Antibody substitutions against a Bacillales glutaredoxin family protein

The target is a glutaredoxin family protein from Bacillales, possibly a single domain of it, and the binder is an antibody Fv.

Target sequence: MENKKITVYFSDYCGHCANLKAWLTKKGVPFKAINTENPEVTKELKKRGVTAVPFTIIEDELTGEKDEIIGFNQKKFENICF

Starting design: VH: QVQLQESGPGLVKPSETLSLTCTVSGFSISFSHLHWVRQAPGKGLEWLGVIANLGEIDYNTPFTSRLTISVDTSKNQFSLKLSSVTAADTAVYYCARGFAGRFEHWGQGTLVTVSS VL: EIVLTQSPDFQSVTPKEKVTITCRASQSVDSDLHWYQQKPDQSPKLLIKHASTLLSGIPSRFSGSGSGTDFTLTINSLEAEDAATYYCQQGEKKPLTFGQGTKLEIK

Predicted structure:
């Protein structure tokens, strides 16, 4: 059962971020994109210990379980989503 | 529970506009790609189009001039309008939730007959 | 457009026997090939995603294999409830397309 919420944190000047978003779009995977140029977003990510983009949170809508991916890790996306 | 349900008139006259609504529940419409698929009686499945959660819309090539897909997130609904219908548009119409190009959740389908 | 061609179009099958349905794509779809079951007057039901991954709640007698252009759905020991029409569907490239269907009947 496909019940995933996907949130991608990105920066406009991040080549890997652009590649991840393009790949998700090509694969028909729904996601929300959050721009880290907002200082409150960057502050929140630092509290989580996240210092690099792209950063992705995948939440199972049924269980509430979360998976986190730092960088564009296509194999990990495939294992969680495909 | 994830649910999708089609609604709309079951009979449409030739040359008029077929209009359907899909009402959804049990999932976030803002995290979903929403599709329309149809099946003519005794025939196979035909993909009509999608509206992505970010608003991008893609239509199957034969329908680009006649098909409009839209979403109303405040009502948990998305809609299909197909203009200038003929008997060839008689089909069961399904709405479906898409993920990675596949459809795990389908509506029950609604038959639309195009007849004089 | 990627055309999916299923074989056979129709098969009458004795219970407990093994059934094999093939799907051939006109160009590679990698593993973005999915299988659906549709019983009369019902919406399609996803059985197998991504060529070979069985969905939760689907009996283990169903399996899928293949990649690229040639794919197979197997029902290892047919049950009476498996009488249905089966469709393959590719998700690799828009427009998304379905095979023409394979109807299975019980002898």
């Amino acid at each position: 059962m496909e019940n995933k919420k996907i949130t991608v944190y990105f920066s406009d000047y991040c080549g890997h971020c652009a590649n991840l978003k393009a790949w998700l779009t090509k694969k028909g995977v729904p996601f929300k994109a959050i721009n880290t140029e907002n200082p409150e977003v960057t502050k929140e990510l630092k509290k989580r210990g996240v210092t690099a983009v792209p950063f992705t949170i995948i939440e199972d809508e049924l269980t509430g379980e979360k998976d986190e991916i730092i960088g564009f890790n296509q194999k990990k996306f495939e294992n969680i989503c495909f | 529970q994830v649910q999708l349900q089609e609604s709309g008139p079951g009979l449409v006259k030739p040359s008029e506009t077929l209009s359907l609504t899909c009402t959804v529940s049990g999932f976030s419409i803002s995290f979903s790609h929403l599709h329309w698929v149809r099946q003519a009686p005794g025939k196979g499945l035909e993909w009509l189009g999608v509206i992505a959660n970010l608003g991008e819309i893609d239509y199957n090539t034969p329908f680009t001039s006649r098909l409009t897909i839209s979403v109303d997130t405040s009502k948990n609904q998305f809609s299909l309008k197909l203009s200038s219908v003929t008997a060839a548009d008689t089909a069961v119409y399904y709405c479906a939730r898409g993920f990675a190009g596949r459809f795990e959740h389908w509506g029950q389908g609604t038959l639309v007959t195009v007849s004089s | 457009e990627i055309v999916l061609t299923q074989s056979p179009d129709f098969q009458s099958v004795t219970p407990k026997e093994k059934v094999t349905i093939t799907c051939r794509a006109s160009q590679s779809v990698d593993s973005d090939l999915h299988w659906y079951q549709q019983k009369p007057d019902q919406s399609p039901k996803l059985l197998i995603k991504h060529a070979s991954t069985l969905l939760s709640g689907i009996p283990s007698r169903f399996s899928g294999s293949g990649s690229g252009t040639d794919f197979t759905l197997t029902i290892n020991s047919l049950e009476a409830e498996d009488a249905a029409t089966y469709y393959c569907q590719q998700g690799e490239k828009k427009p998304l397309t379905f095979g023409q269907g394979t109807k299975l009947e019980i002898k």

The site spans the target's N-terminal residues, the stretch from K27 to K32, E61, and the C-terminal C81 and F82. All structures here are modeled, so every effect on binding is a prediction rather than a measurement. Numbering is sequential along each chain. Antibody residues are marked VH or VL, and unmarked residues belong to the target. Each mutant is built on and compared with the running best, initially the starting design.

Q: What do VH H33→A and VH F99→Y do together? The histidine hydrogen-bonds to the G28 backbone and touches P30, while the CDR-H3 phenylalanine nestles among E2, K4, I6, V29, P30 and C81.

A: The mutant ranks far worse and cannot be placed reliably on the target. Losing the histidine ring or burying a hydroxyl could be responsible.

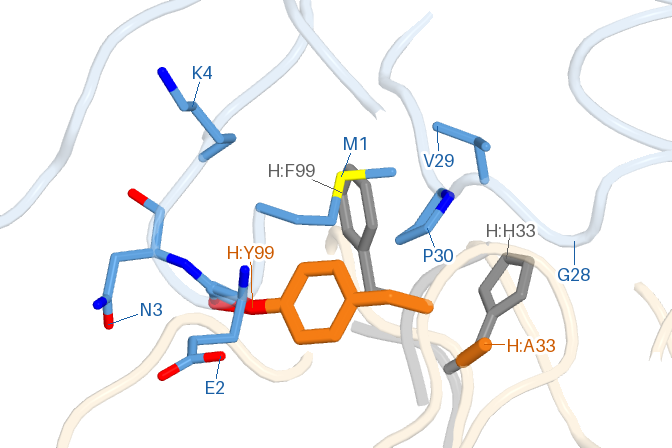
VH H33→A and VH F99→Y near target K4, G28 and P30, with old side chains gray, new ones orange and target residues blue. Dashes in these pictures mark polar contacts in a single prediction; the text goes by what most predictions agree on, which may be fewer bonds.

Q: How about VH R97→L with VH E104→D? The arginine hydrogen-bonds to N3 and pairs with E61, and both old residues bond to the E2 backbone.

A: The pair is predicted to be strongly deleterious, leaving the binding mode uncertain. Leucine cannot make arginine's polar contacts, a plausible but unisolated cause.

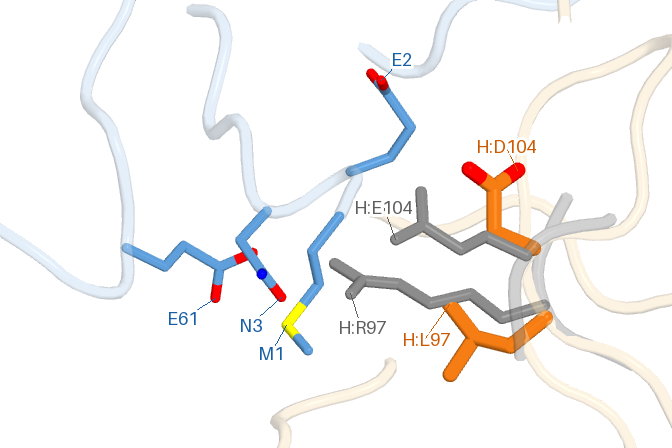
VH R97→L and VH E104→D, overlaid on the earlier pose near target E2, N3 and E61.

Q: What follows from VH S28→D, where a CDR-H1 serine grazes K5 and E61?

A: It is expected to help and joins the running best. Aspartate only skims K5, K32 and E61, while VH F31 gains contact with I6. Attraction to the lysines may explain the benefit.

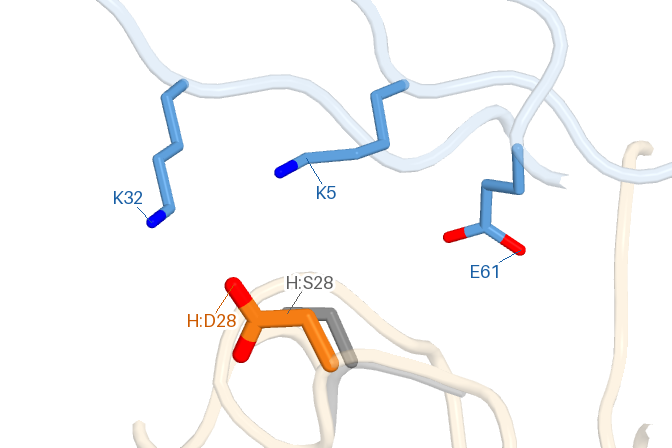
VH S28→D beside target K5, K32 and E61.

Q: What if VH H33→A accompanies VH F99→R? The histidine meets G28 and P30, and the phenylalanine meets K4, V29, P30 and C81.

A: This ranks far worse, with no dependable model of the complex. Removing both rings probably strips support from around P30.

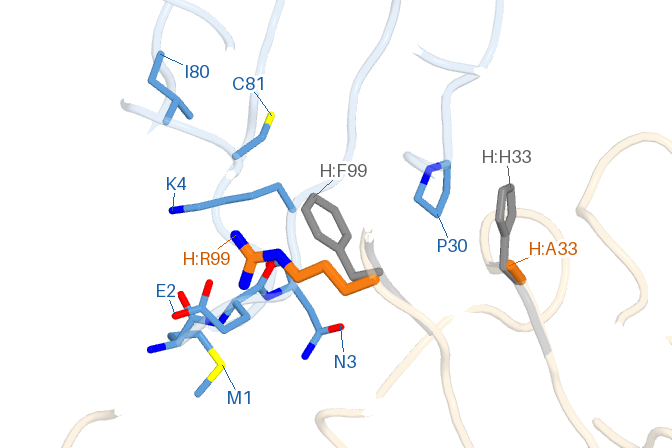
VH H33→A and VH F99→R, overlaid on the earlier pose near target K4, P30 and C81.

Q: And VH F99→R alone, replacing that same ring against K4, V29, P30 and C81?

A: By itself it is expected to hurt badly. No reliable placement emerges, but a charged group seems ill suited to this largely nonpolar patch.

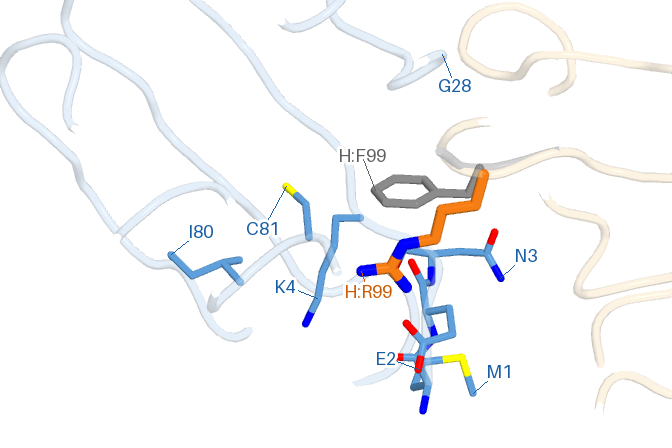
VH F99→R, overlaid on the earlier pose near target N3, K4 and C81.

Q: How does VH F31→W fare with VH F99→R? The first ring lies against K5, I6 and K32, the second in the patch around V29.

A: The mutant ranks worse. Tryptophan keeps the same partners, while arginine hydrogen-bonds to N3 and the K4 and C81 backbones but abandons V29 and P30. The penalty is smaller than for arginine alone, suggesting that tryptophan partly compensates.

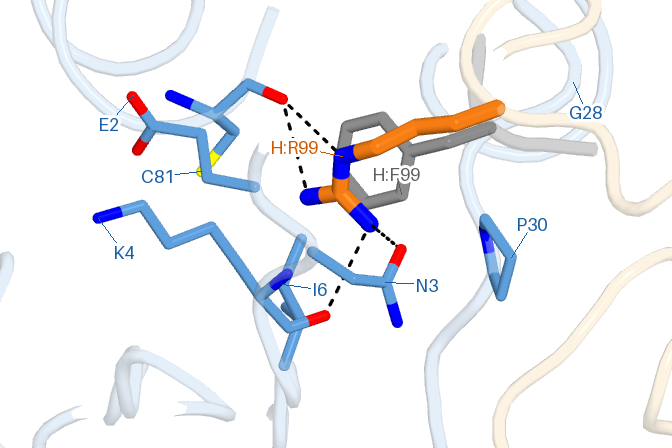
VH F99→R among target N3, K4, P30 and C81.

Q: What about VH A100→D with VH E104→R? The alanine shares a backbone hydrogen bond with G28 and touches F82. The glutamate bonds to the backbone of E2 despite their like charges.

A: The prediction is strongly deleterious, with no trustworthy geometry. Any relief of repulsion at E2 is apparently outweighed, perhaps by arginine's bulk or the new charge beside F82.

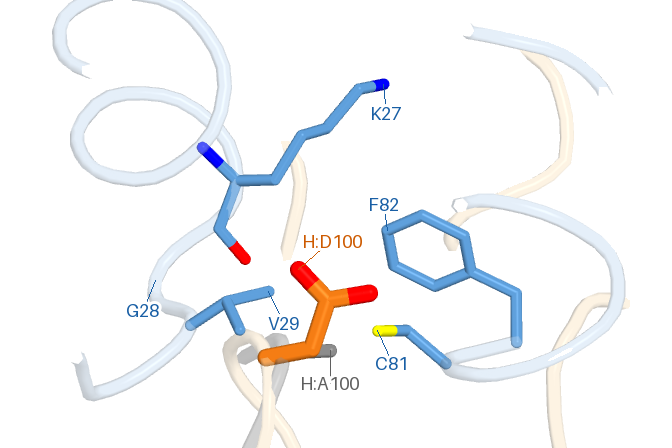
VH A100→D, overlaid on the earlier pose near target G28 and F82.

Q: What comes of VH F31→W with VH E104→D? The phenylalanine rests on K5, I6 and K32, and the glutamate holds the E2 backbone.

A: The mutant ranks better, and both substitutions carry forward. Each keeps its predecessor's contacts. VH N53 gains P30, VH L54 gains target F31, and VH R97 trades N3 and E61 for the E2 backbone. The larger ring may cover the target's strands more fully, though either substitution could contribute.

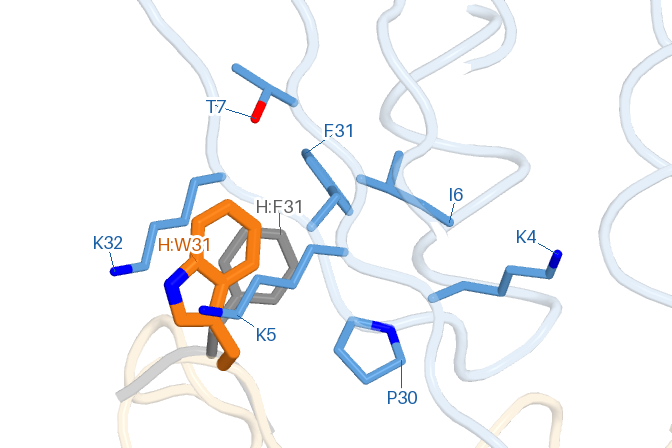
VH F31→W against target K5, I6 and K32.

Q: Does VH D28→N matter, given that the aspartate only brushes K5?

A: It is expected to hurt. Asparagine makes no lasting contact, and VH W31 loses I6. Both serine and asparagine trail aspartate, which points to its negative charge.

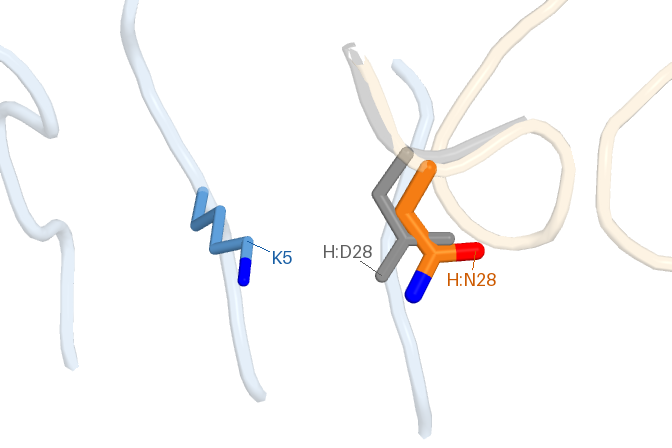
VH D28→N near target K5.

Q: How does VH F99→R fare in this running best, where the ring touches E2, K4, V29, P30 and C81?

A: It ranks far worse. Arginine bonds to N3 and the K4 and C81 backbones, but VH R97, VH R102 and VH D104 lose their bonds to the target backbone. The new polar contacts apparently cannot replace the ring's fit.

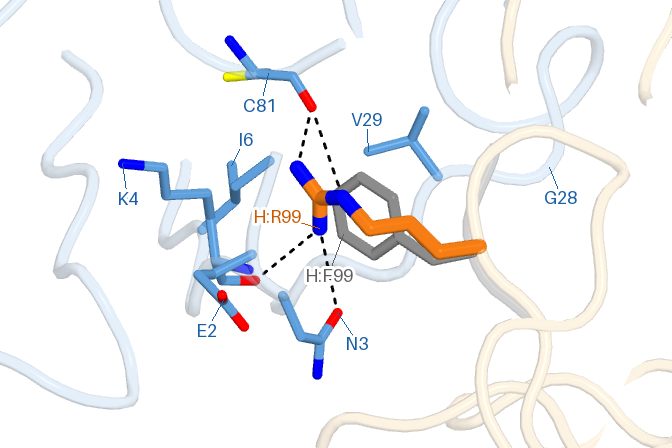
VH F99→R among target N3, K4, V29 and C81.

Q: What about VH S30→W with VH A100→S? The old serine hydrogen-bonds to K32, and the alanine meets G28 and F82.

A: Together they are expected to hurt greatly. Tryptophan merely grazes K32, while the new serine keeps G28 and bonds to the K27 backbone but leaves F82. Either the lost K32 bond or the lost nonpolar contact could matter.

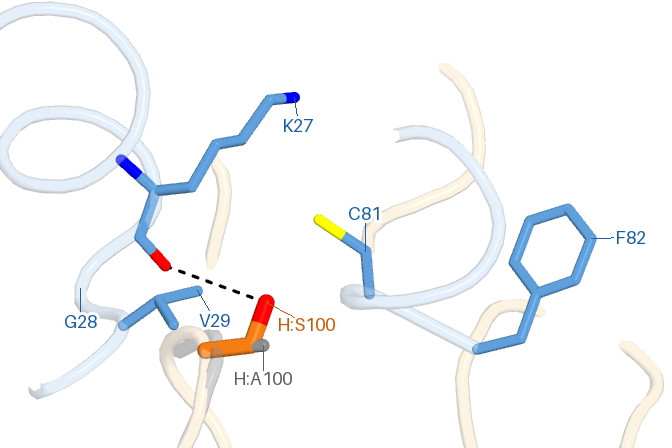
VH A100→S beside target K27, G28 and F82.

Q: What does VH A100→N do at that same spot between G28 and F82?

A: It is predicted to be deleterious. Asparagine keeps both contacts and adds V29, but VH R102 loses its bond to the C81 backbone. A larger side chain may displace its loop neighbors.

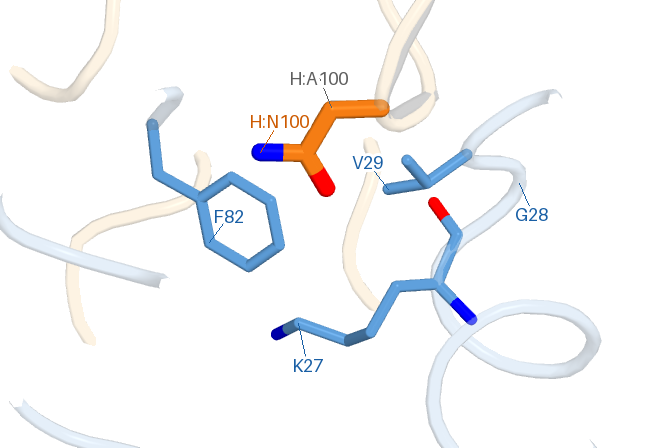
VH A100→N beside target G28, V29 and F82.

Q: What happens with VH W31→F and VH R102→Y? The tryptophan covers K5, I6 and K32, while the arginine forms a salt bridge with E2 and bonds to the C81 backbone.

A: The mutant ranks far worse, and its placement is unresolved. Tyrosine cannot supply the salt bridge, a likely cost, although the smaller CDR-H1 ring may share the blame.

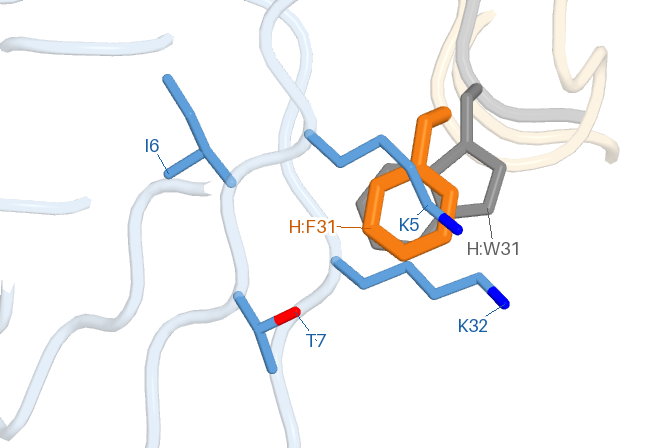
VH W31→F near target K5, I6 and K32.

Q: And VH W31→D with VH R102→Y, replacing the same ring over I6 and the arginine linking E2 and C81?

A: A strongly deleterious effect is predicted, again without a credible pose. Any attraction of aspartate to K5 and K32 seems insufficient to offset the two losses.

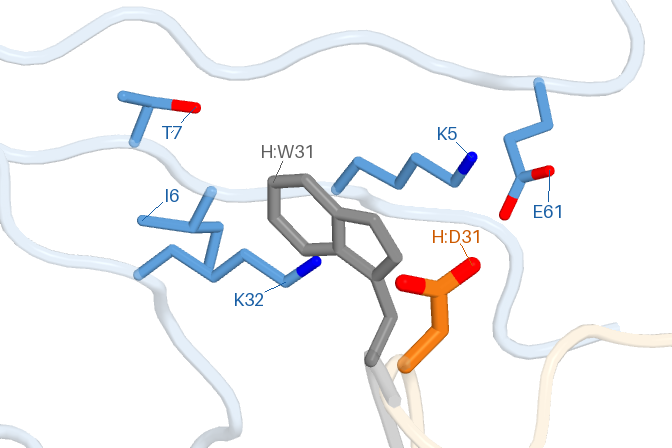
VH W31→D, overlaid on the earlier pose near target K5, I6 and K32.

Q: How about VH W31→F with VH H33→A? The tryptophan contacts K5, I6 and K32, and the histidine lies against G28 and P30.

A: This ranks worse. Phenylalanine retains those partners, but alanine reaches only P30, and VH S30 loses its K32 bond. Shrinking both side chains probably loosens the fit of CDR-H1.

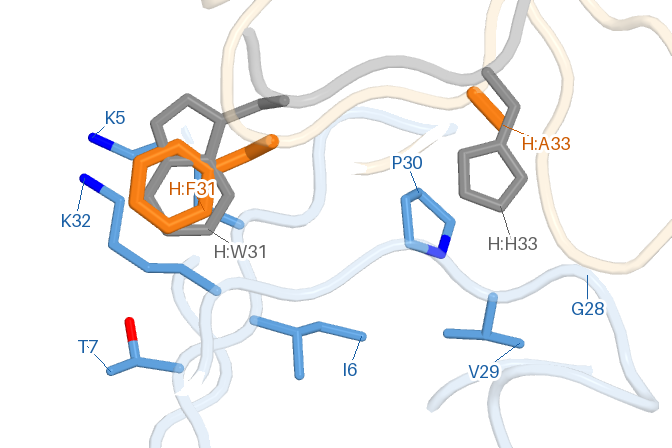
VH W31→F and VH H33→A near target K5, G28, P30 and K32.

Q: What do VH A100→D and VH D104→A do? The old alanine meets G28 and F82, and the old aspartate bonds to the E2 backbone.

A: They are expected to hurt severely. VH D100 gains a salt bridge with K27, but VH A104 and VH R97 lack the E2 backbone bonds, and VH F99 loses E2 and C81. The new ion pair seems not to repay that disruption.

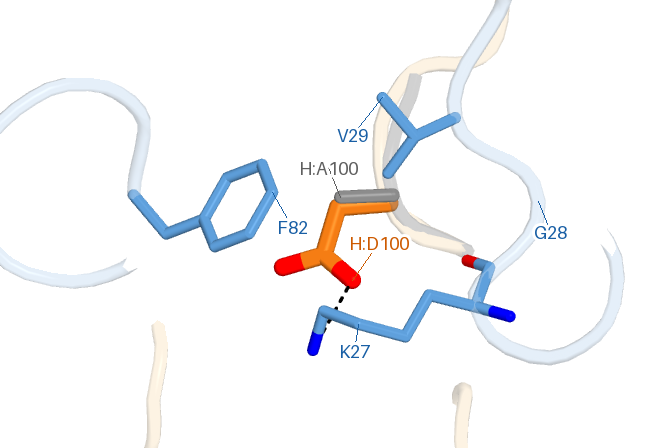
VH A100→D beside target K27, G28 and F82.

Q: What about VH I57→T with VH G101→H? The CDR-H2 isoleucine has no persistent target contact, and the CDR-H3 glycine lightly touches K27 and G28.

A: The pair is predicted to be beneficial and enters the running best. Histidine settles against K27 and G28, threonine stays off the target, and VH R97 exchanges its E2 bond for contacts with N3 and E61. The added histidine surface is the likelier cause, though it is not tested alone.

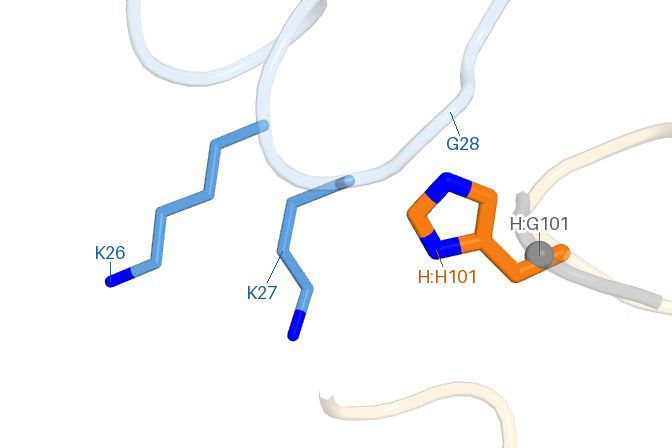
VH G101→H beside target K26, K27 and G28.

Q: With those in place, what does VH F99→R do? The ring now contacts N3, K4, V29, P30 and C81.

A: The mutant ranks worse. Arginine bonds to the K4 and C81 backbones but gives up V29 and P30, while VH A100 loses F82 and VH R102 loses its C81 bond. Poorer nonpolar packing is again the likely reason.

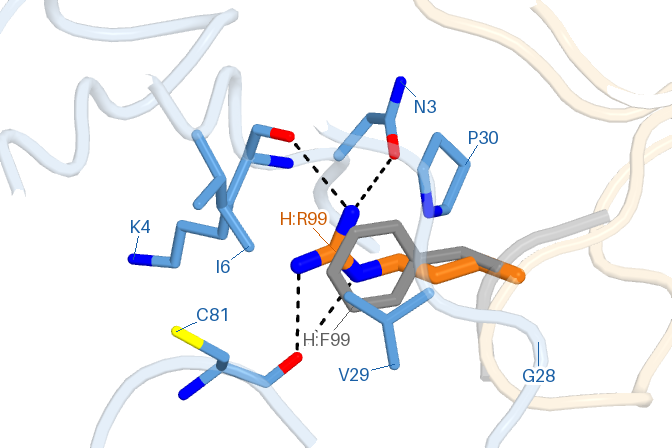
VH F99→R among target K4, V29, P30 and C81.

The overall best carries VH S28→D, VH F31→W, VH I57→T, VH G101→H and VH E104→D, and it ranks far better than the start, with a confidently modeled interface.

Final design: VH: QVQLQESGPGLVKPSETLSLTCTVSGFDISWSHLHWVRQAPGKGLEWLGVIANLGETDYNTPFTSRLTISVDTSKNQFSLKLSSVTAADTAVYYCARGFAHRFDHWGQGTLVTVSS VL: EIVLTQSPDFQSVTPKEKVTITCRASQSVDSDLHWYQQKPDQSPKLLIKHASTLLSGIPSRFSGSGSGTDFTLTINSLEAEDAATYYCQQGEKKPLTFGQGTKLEIK

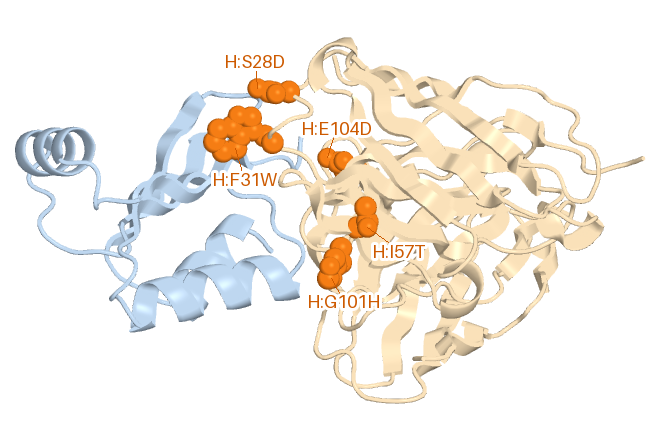
The final complex, with the target pale blue, the binder pale orange and side chains that differ from the start as orange spheres.

For this target, the predictions favor rings at the main contacts: VH F99 against V29, P30 and C81, VH W31 across K5, I6 and K32, and probably VH H33 and VH H101 around G28. They favor a small VH A100 beside F82 and an acidic VH D28 near K5. Paired substitutions suggest keeping VH R97 near E61, VH R102 and VH D104 near E2, and VH S30 at K32. The modeled salt bridges from VL D32 and VL E92 to K27, and from VL K49 to E2, remain untested. The predictions argue against arginine in place of VH F99, larger polar residues in place of VH A100, and new polar contacts bought at the expense of existing packing and backbone hydrogen bonds.